A binder for this site has to satisfy two kinds of chemistry at once. The helical surface offers leucines, a proline and a tyrosine, which can be buried away from water, but among and beside them lie charged and polar groups that are costly to cover without a partner. The target is the sugar-specific transcriptional regulator TrmB from Halobacteria, and the binder is a nanobody.

Target sequence: MQRPIQSNSPSGTGLSTMPADLESPRAKLVYLYLSTQGDASITDLQNGLEMKKLSLYSILGTLRERGLVDQDAERYRIA

Starting nanobody: QVQLQESGGGLVQAGGSLRLSCAASGRTEGVVTIGWFRQAPGKEREFVAAIHLIDDETKYVDSVKGRFTISRDNSKNTVYLEMNSLKPEDTAVYYCGARLLSAIISPEPEKYAYWGQGTQVTVSS

A model of the two together, with the target as the first chain:
């Protein structure tokens, strides 16, 4: 684990701040990556999570539509 | 800061069964795979089975397929390896390892960041 992100939860960071209504396992992974590793490009996510770009773009689109992730140019971050 | 503790090992006759447990504690955010590996004296640590904690996908080495089952409890802090139809060649120290962030299960021990201290499984003929 990289340095954990500080949170208000007693159980730590990452999973304890994940929105409860994320149903897709891969969406949970993308959200967890951004919450623990910070902002990332599509290439960072592809290499870090070992996921295909097509899946990542679809997931990130959904997360953006739900207001959970922001995109600035080629970089994504928790909203 | 992830601690892993194996339990459930022991001596069993060929054809018998054991269930190993891997309990995870500490700061477990980011742990997404728990894998079981085994090591016989003079041999390298070899992959046995793993479970991905986000999607419950599993992977097994061919020699244990149909005999071993990996599962977890609802808390996601304990993973089990149910070992049936045990053979003398299953004799080894069994280790659980934790892999951080990845969508895939890797059989490579160098991909796992944290390890337990191991539990001995001895299968007698």
């Amino acid at each position: 684990m990289q340095r954990p992100i500080q949170s208000n939860s007693p159980s730590g960071t990452g999973l304890s701040t994940m929105p409860a209504d994320l149903e897709s396992p891969r969406a949970k992974l993308v959200y967890l990556y951004l919450s623990t590793q910070g902002d990332a490009s599509i290439t960072d996510l592809q290499n870090g999570l070992e996921m295909k770009k097509l899946s990542l773009y679809s997931i990130l689109g959904t997360l953006r539509e739900r207001g959970l992730v922001d995109q600035d140019a080629e970089r994504y971050r928790i909203a | 800061q992830v601690q892993l503790q194996e339990s459930g090992g022991g001596l069993v006759q060929a054809g018998g069964s054991l269930r190993l447990s891997c309990a995870a504690s500490g700061r477990t955010e980011g742990v997404v795979t728990i894998g079981w590996f085994r090591q016989a004296p003079g041999k390298e640590r070899e992959f046995v089975a793993a479970i991905h904690l986000i999607d419950d996908e599993t992977k097994y080495v061919d020699s244990v397929k149909g005999r071993f089952t990996i599962s977890r409890d609802n808390s996601k802090n304990t993973v089990y390896l149910e070992m049936n139809s045990l053979k003398p060649e299953d004799t080894a120290v069994y280790y659980c390892g934790a892999r951080l962030l990845s969508a895939i299960i890797s059989p490579e021990p160098e991909k796992y960041a944290y390890w337990g201290q191991g539990t001995q499984v001895t299968v007698s003929s």

Every structure and outcome here is a computer's prediction about the interface, and none has been measured at the bench. Numbering runs sequentially along each chain, without an antibody scheme. All mutations are in the nanobody, and each mutant is built on and compared with the baseline, the best design up to that point.

## Mutant 1: L100Y, L101F

Q: Is the L100Y, L101F mutant predicted to strengthen or weaken binding?

A: Predicted to strengthen it, so it becomes the baseline. In CDR3, L101 lies against target L32, Y33 and Q37; F101 keeps Y33 and Q37, and its ring may suit the neighboring tyrosine. Position 100 goes from no consistent contact to grazing target G48. That points toward F101, though the pair shares the credit.

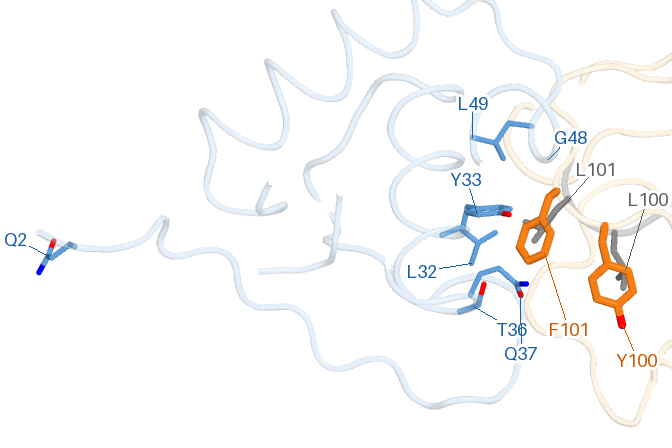
L100Y and L101F near target Y33, Q37 and G48, with old side chains gray, new ones orange and target residues blue. Each close-up shows one of several predicted models, with close polar atoms joined by dashes; some don't hold up in repeat predictions, and the text doesn't count them.

## Mutant 2: L53R

Q: With L53R, is binding tightened or loosened?

A: Loosened, by the look of the prediction. L53, in CDR2, has no lasting hold on the target, whereas R53 reaches target L15. The added contact does not explain the decline, although placing a charge beside a leucine may be costly.

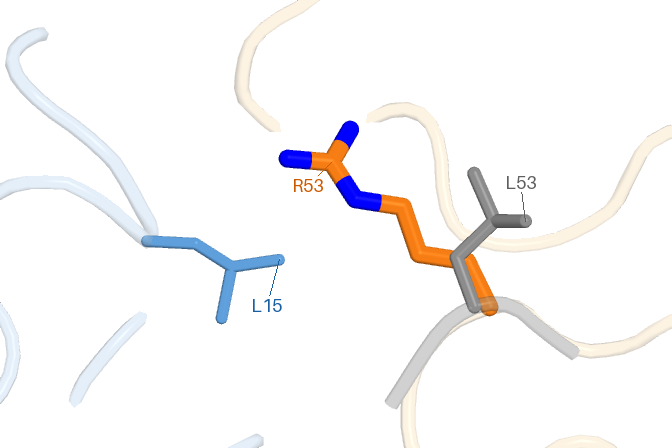
L53R with target L15.

## Mutant 3: A103L, I104F

Q: In short, what is the expected effect of A103L with I104F?

A: Expected to diminish binding greatly. In CDR3, A103 touches target M51 and forms a backbone-to-backbone hydrogen bond with target L49. L103 trades both for target R26 and L29, while F104 loses the contact I104 has with target E50. Binder F101 gains target L49, but binder V32 and H52 leave target L29, and binder D55 leaves target P25. The extra bulk seems to unseat the nanobody.

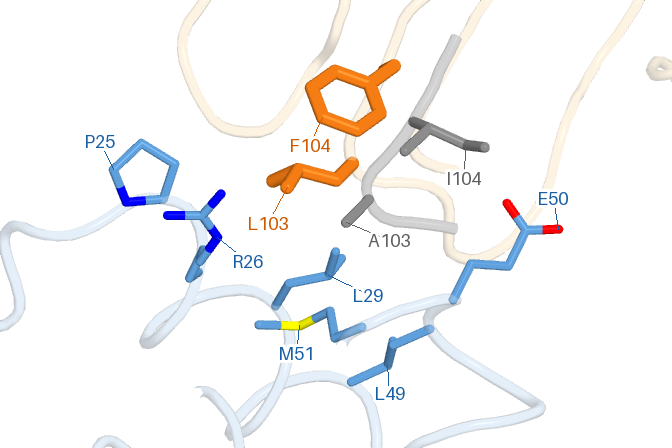
A103L and I104F with target R26, L29, L49, E50 and M51.

## Mutant 4: L53M, I54W

Q: Does L53M with I54W improve predicted binding, or is it a liability?

A: It's a serious liability. In the baseline, L53 has no regular contact and I54 nestles against target P25, K28 and L29. The mutant cannot be placed on the target with confidence, so its contacts are unknown. Tryptophan may be too large here, but the two mutations cannot be separated.

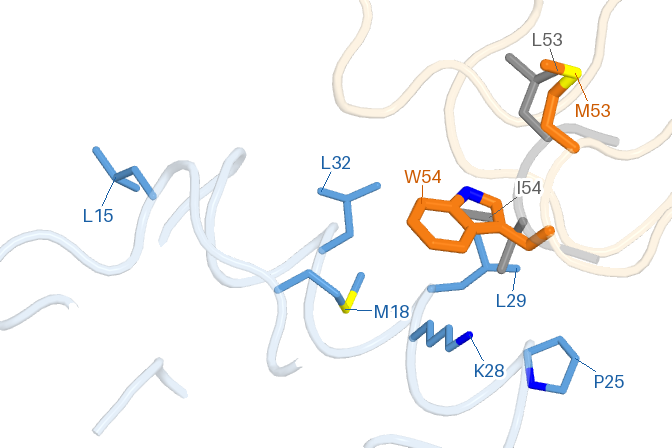
L53M and I54W with target L15, P25, K28 and L29.

## Mutant 5: D55L, A103I

Q: Is the D55L, A103I mutant predicted to strengthen or weaken binding?

A: Predicted to strengthen it, and both mutations enter the baseline. In CDR2, L55 rests on target P25 as D55 does, and a hydrocarbon plausibly suits the proline ring better than a carboxylate. I103 retains the backbone bond to target L49 and the contact with M51, adding R26 and L29. Binder I54 loses target K28.

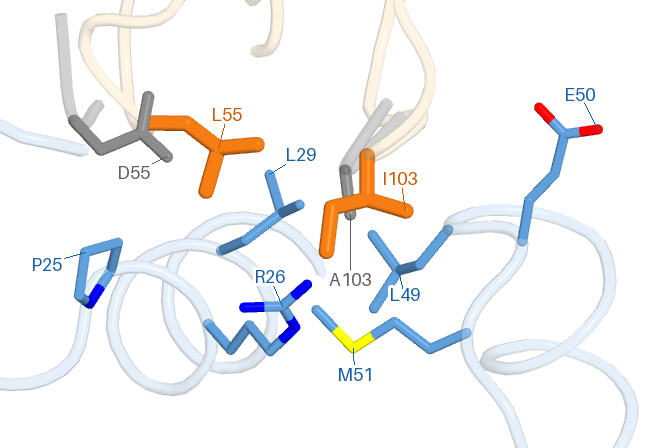
D55L and A103I with target P25, R26, L29, L49 and M51.

## Mutant 6: I103A

Q: With I103A, is binding tightened or loosened?

A: Tightened, according to the prediction, making this the new baseline. Alanine gives up target R26 and L29 but keeps M51 and the backbone bond to L49. CDR2 resettles: L55 gains target R26, and I54 exchanges target P25 for K28 and L32. A small residue at 103 apparently lets the other loop sit better.

This reversal also isolates D55L. It is now the only difference from mutant 1, so it accounts for the predicted gain over that design.

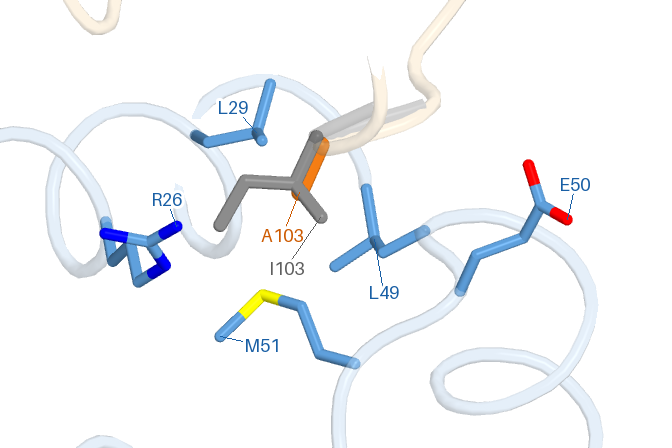
I103A with target R26, L29, L49 and M51.

## Mutant 7: R99Q, S102I

Q: What effect are R99Q and S102I expected to have on binding?

A: Expected to diminish it sharply. Both CDR3 residues serve target E50, R99 through a salt bridge and S102 through a hydrogen bond. Q99 falls out of contact, I102 merely leans on the glutamate, and binder I104 loses touch with it. Binder K111 forms a substitute salt bridge, which apparently cannot replace the original polar arrangement.

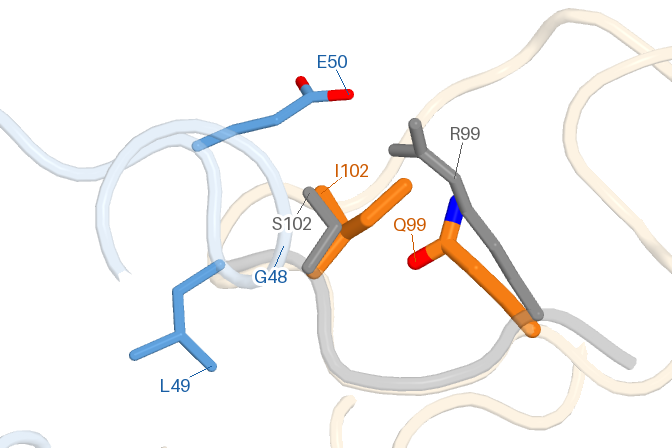
R99Q and S102I with target G48, L49 and E50.

## Mutant 8: Y100Q

Q: Does Y100Q improve predicted binding, or is it a liability?

A: Neither; it's about neutral, and Y100 stays. In this baseline the tyrosine has no persistent target contact, and glutamine has none either. This supports, without proving, the idea that F101 drives the predicted gain in mutant 1.

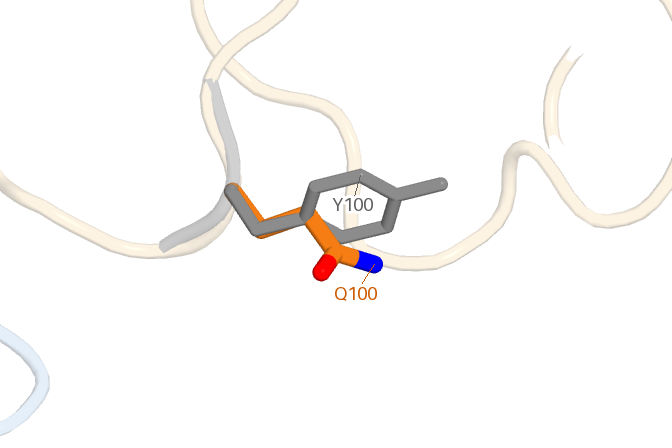
Y100Q, with no target residue close enough to be drawn.

## Mutant 9: A103Y, I104Y

Q: Is the A103Y, I104Y mutant predicted to strengthen or weaken binding?

A: Predicted to weaken it greatly. Y103 preserves alanine's contacts with target L49 and M51 and adds R26 and L29, while Y104 stays against target E50. However, binder L55 loses target R26, and binder F101 loses target T36, which it reaches in the baseline. Each larger residue tried at 103 extends to R26 and L29, perhaps crowding its neighbors, though here Y104 may share the blame.

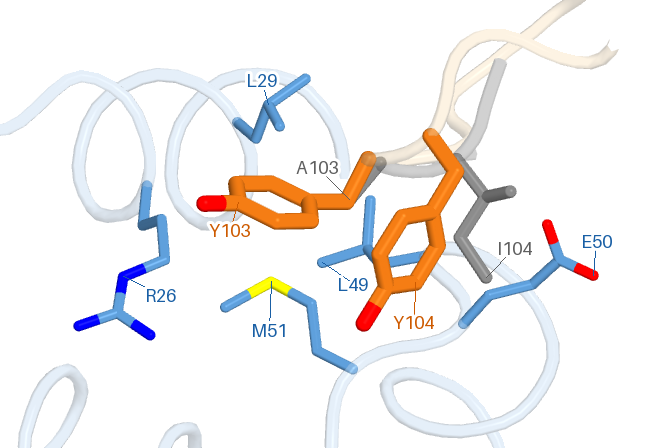
A103Y and I104Y with target R26, L29, E50 and M51.

## Mutant 10: L55A, E57Y

Q: With L55A and E57Y, is binding tightened or loosened?

A: Much loosened, judging by the prediction. L55 covers target P25 and R26, but A55 reaches only P25. E57, also in CDR2, forms a salt bridge with R26, while the uncharged Y57 makes no dependable contact. The arginine thus loses both a nonpolar neighbor and a countercharge, and either loss could matter.

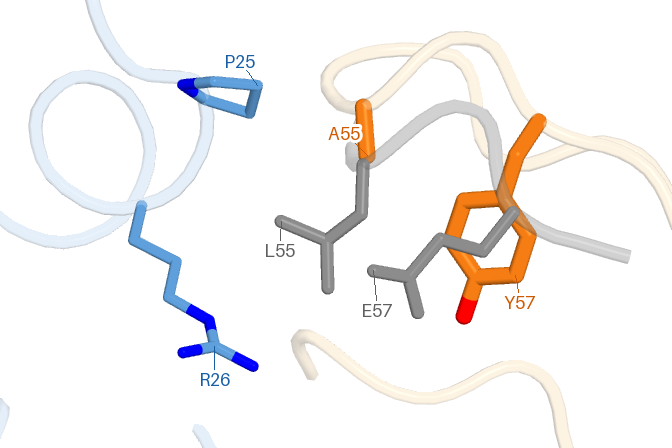
L55A and E57Y with target P25 and R26.

## Mutant 11: V32I

Q: Briefly, what is the expected effect of V32I?

A: Expected to diminish binding. Valine and isoleucine both touch target L29 from this CDR1 position, but in the mutant binder F101 loses target T36. The space may be snug enough that one extra carbon shifts the surrounding fit.

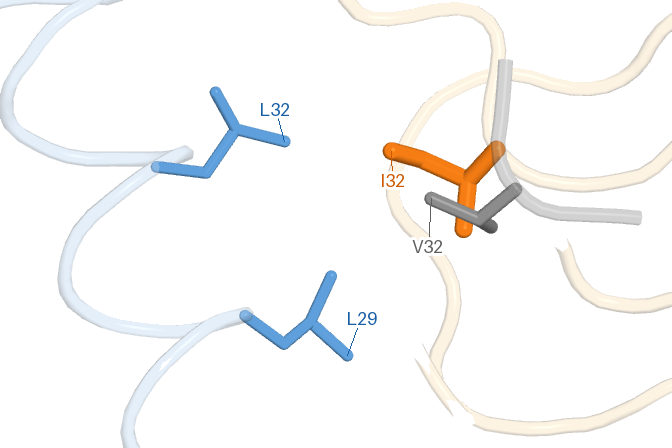
V32I with target L29 and L32.

## Mutant 12: V32A, F101P

Q: Does V32A with F101P improve predicted binding, or is it a liability?

A: It's a major liability. Alanine only brushes target L29, where valine makes proper contact. P101 touches target L32 and Y33 but gives up T36 and Q37, which F101 reaches. Both mutations remove nonpolar surface, and proline also restricts the loop's backbone, so several causes are possible.

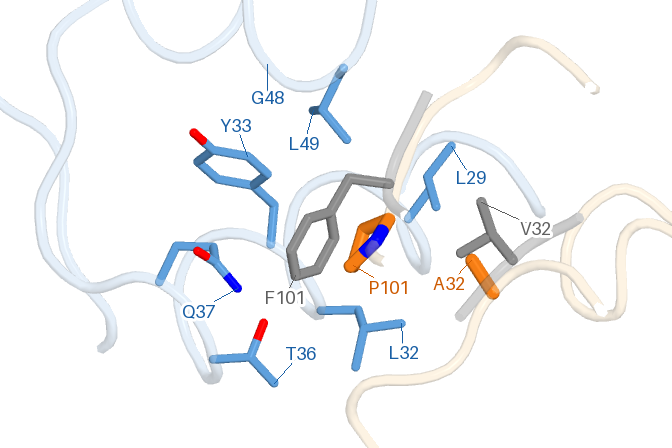
V32A and F101P with target L29, L32, Y33, T36 and Q37.

## Mutant 13: G30I, L55V

Q: Is the G30I, L55V mutant predicted to strengthen or weaken binding?

A: Predicted to weaken it. In CDR1, G30 skims target L32, while I30 meets target T36. Binder F101 loses T36, and binder I54 loses target L32. V55 keeps target P25 but falls short of R26. The new isoleucine may intrude, the valine may be too short, or both.

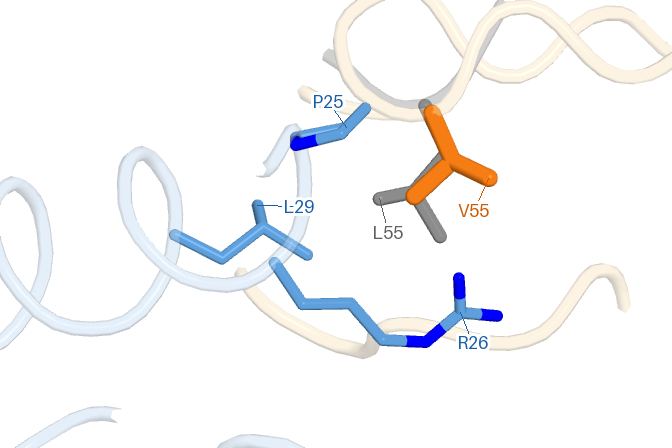
L55V with target P25, R26 and L29.

## Mutant 14: I54V, S102V

Q: With I54V and S102V, is binding tightened or loosened?

A: Loosened, in the prediction. I54 spans target K28, L29 and L32, whereas V54 retains only L29. V102 sits beside target E50 without a hydroxyl to form serine's hydrogen bond, and binder I104 loses E50 too. Both reduced packing and the missing bond could contribute.

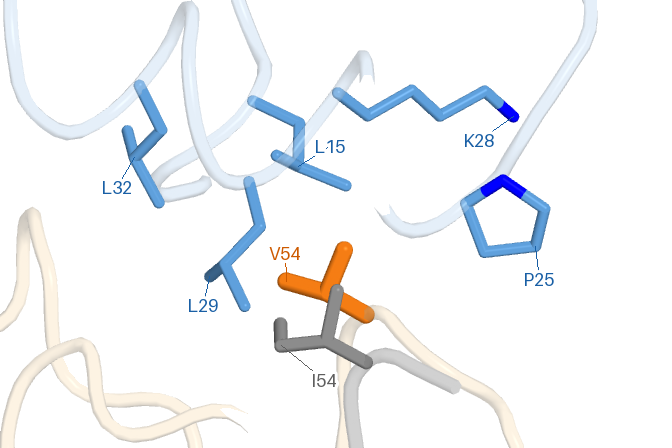
I54V with target K28, L29 and L32.

## Mutant 15: F101W, S102F

Q: What is the expected effect of F101W together with S102F?

A: Expected to diminish binding greatly. W101 keeps phenylalanine's contacts with target Y33, T36 and Q37 and adds L32 and L49. F102 spreads over target G48, L49 and E50, but the hydrogen bond to E50 is gone. Covering a carboxylate with a nonpolar ring may cost more than the wider contact returns. Tryptophan is never tested alone, so its share is unknown.

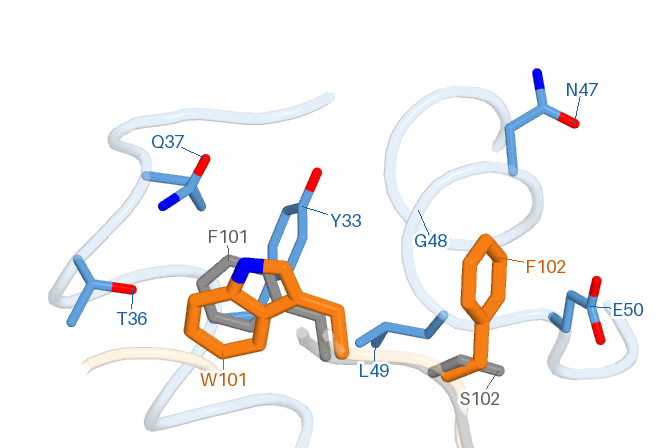
F101W and S102F with target Y33, T36, Q37, L49 and E50.

## Mutant 16: E29Q

Q: Does E29Q improve predicted binding, or is it a liability?

A: Neither; it's roughly neutral, and the baseline stands. Binder E29, in CDR1, lies against target T36, while Q29 touches it only lightly. With no salt bridge at stake, the charge seems dispensable.

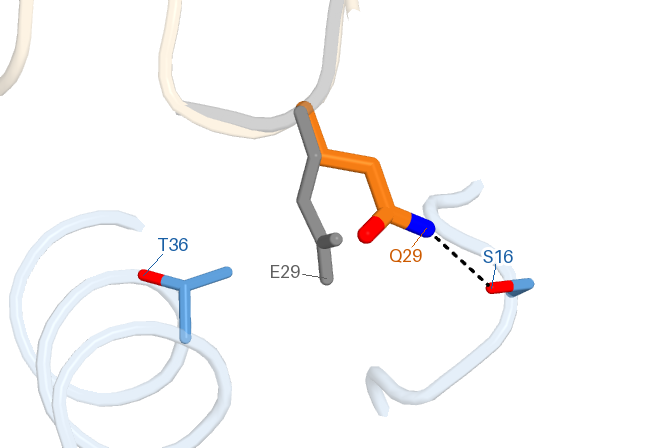
E29Q with target S16 and T36, the old binder laid onto the new pose.

## The resulting design

The best design overall is mutant 6, carrying D55L, L100Y and L101F. It is predicted to bind far better than the starting nanobody, and its interface is modelled with confidence.

Final nanobody: QVQLQESGGGLVQAGGSLRLSCAASGRTEGVVTIGWFRQAPGKEREFVAAIHLILDETKYVDSVKGRFTISRDNSKNTVYLEMNSLKPEDTAVYYCGARYFSAIISPEPEKYAYWGQGTQVTVSS

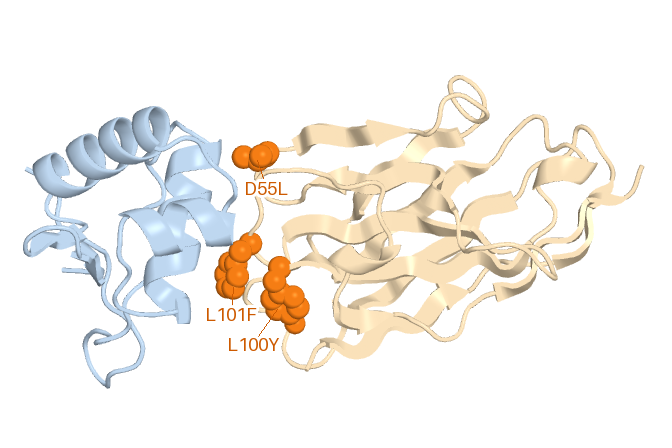
The whole final complex, with the target pale blue, the nanobody pale orange and side chains that differ from the start as orange spheres.

## What this target wants

On the target's helical surface, the predictions favor closely fitted nonpolar side chains. Binder V32, H52 and I54 gather around target L29, and both 32 and 54 fare best at their original size. Leucine at 55 covers target P25 and R26, the clearest single gain. Phenylalanine at 101 lies across target Y33, T36 and Q37.

For the charged groups, the predictions favor keeping complementary partners: binder E57 for target R26, and binder R99 and S102 for target E50, with I104 alongside. Every mutant with a nonpolar residue at 102 fares worse, although each carries a second mutation. Position 103 does best as alanine, its backbone bonded to target L49. Binder positions 29 and 100 tolerate glutamine.

The predictions disfavor arginine at 53, extra bulk at 32 or in the 103–104 pair, and trading polar bonds for nonpolar coverage. A larger side chain may touch more of this target yet give weaker predicted binding, so check what its neighbors lose.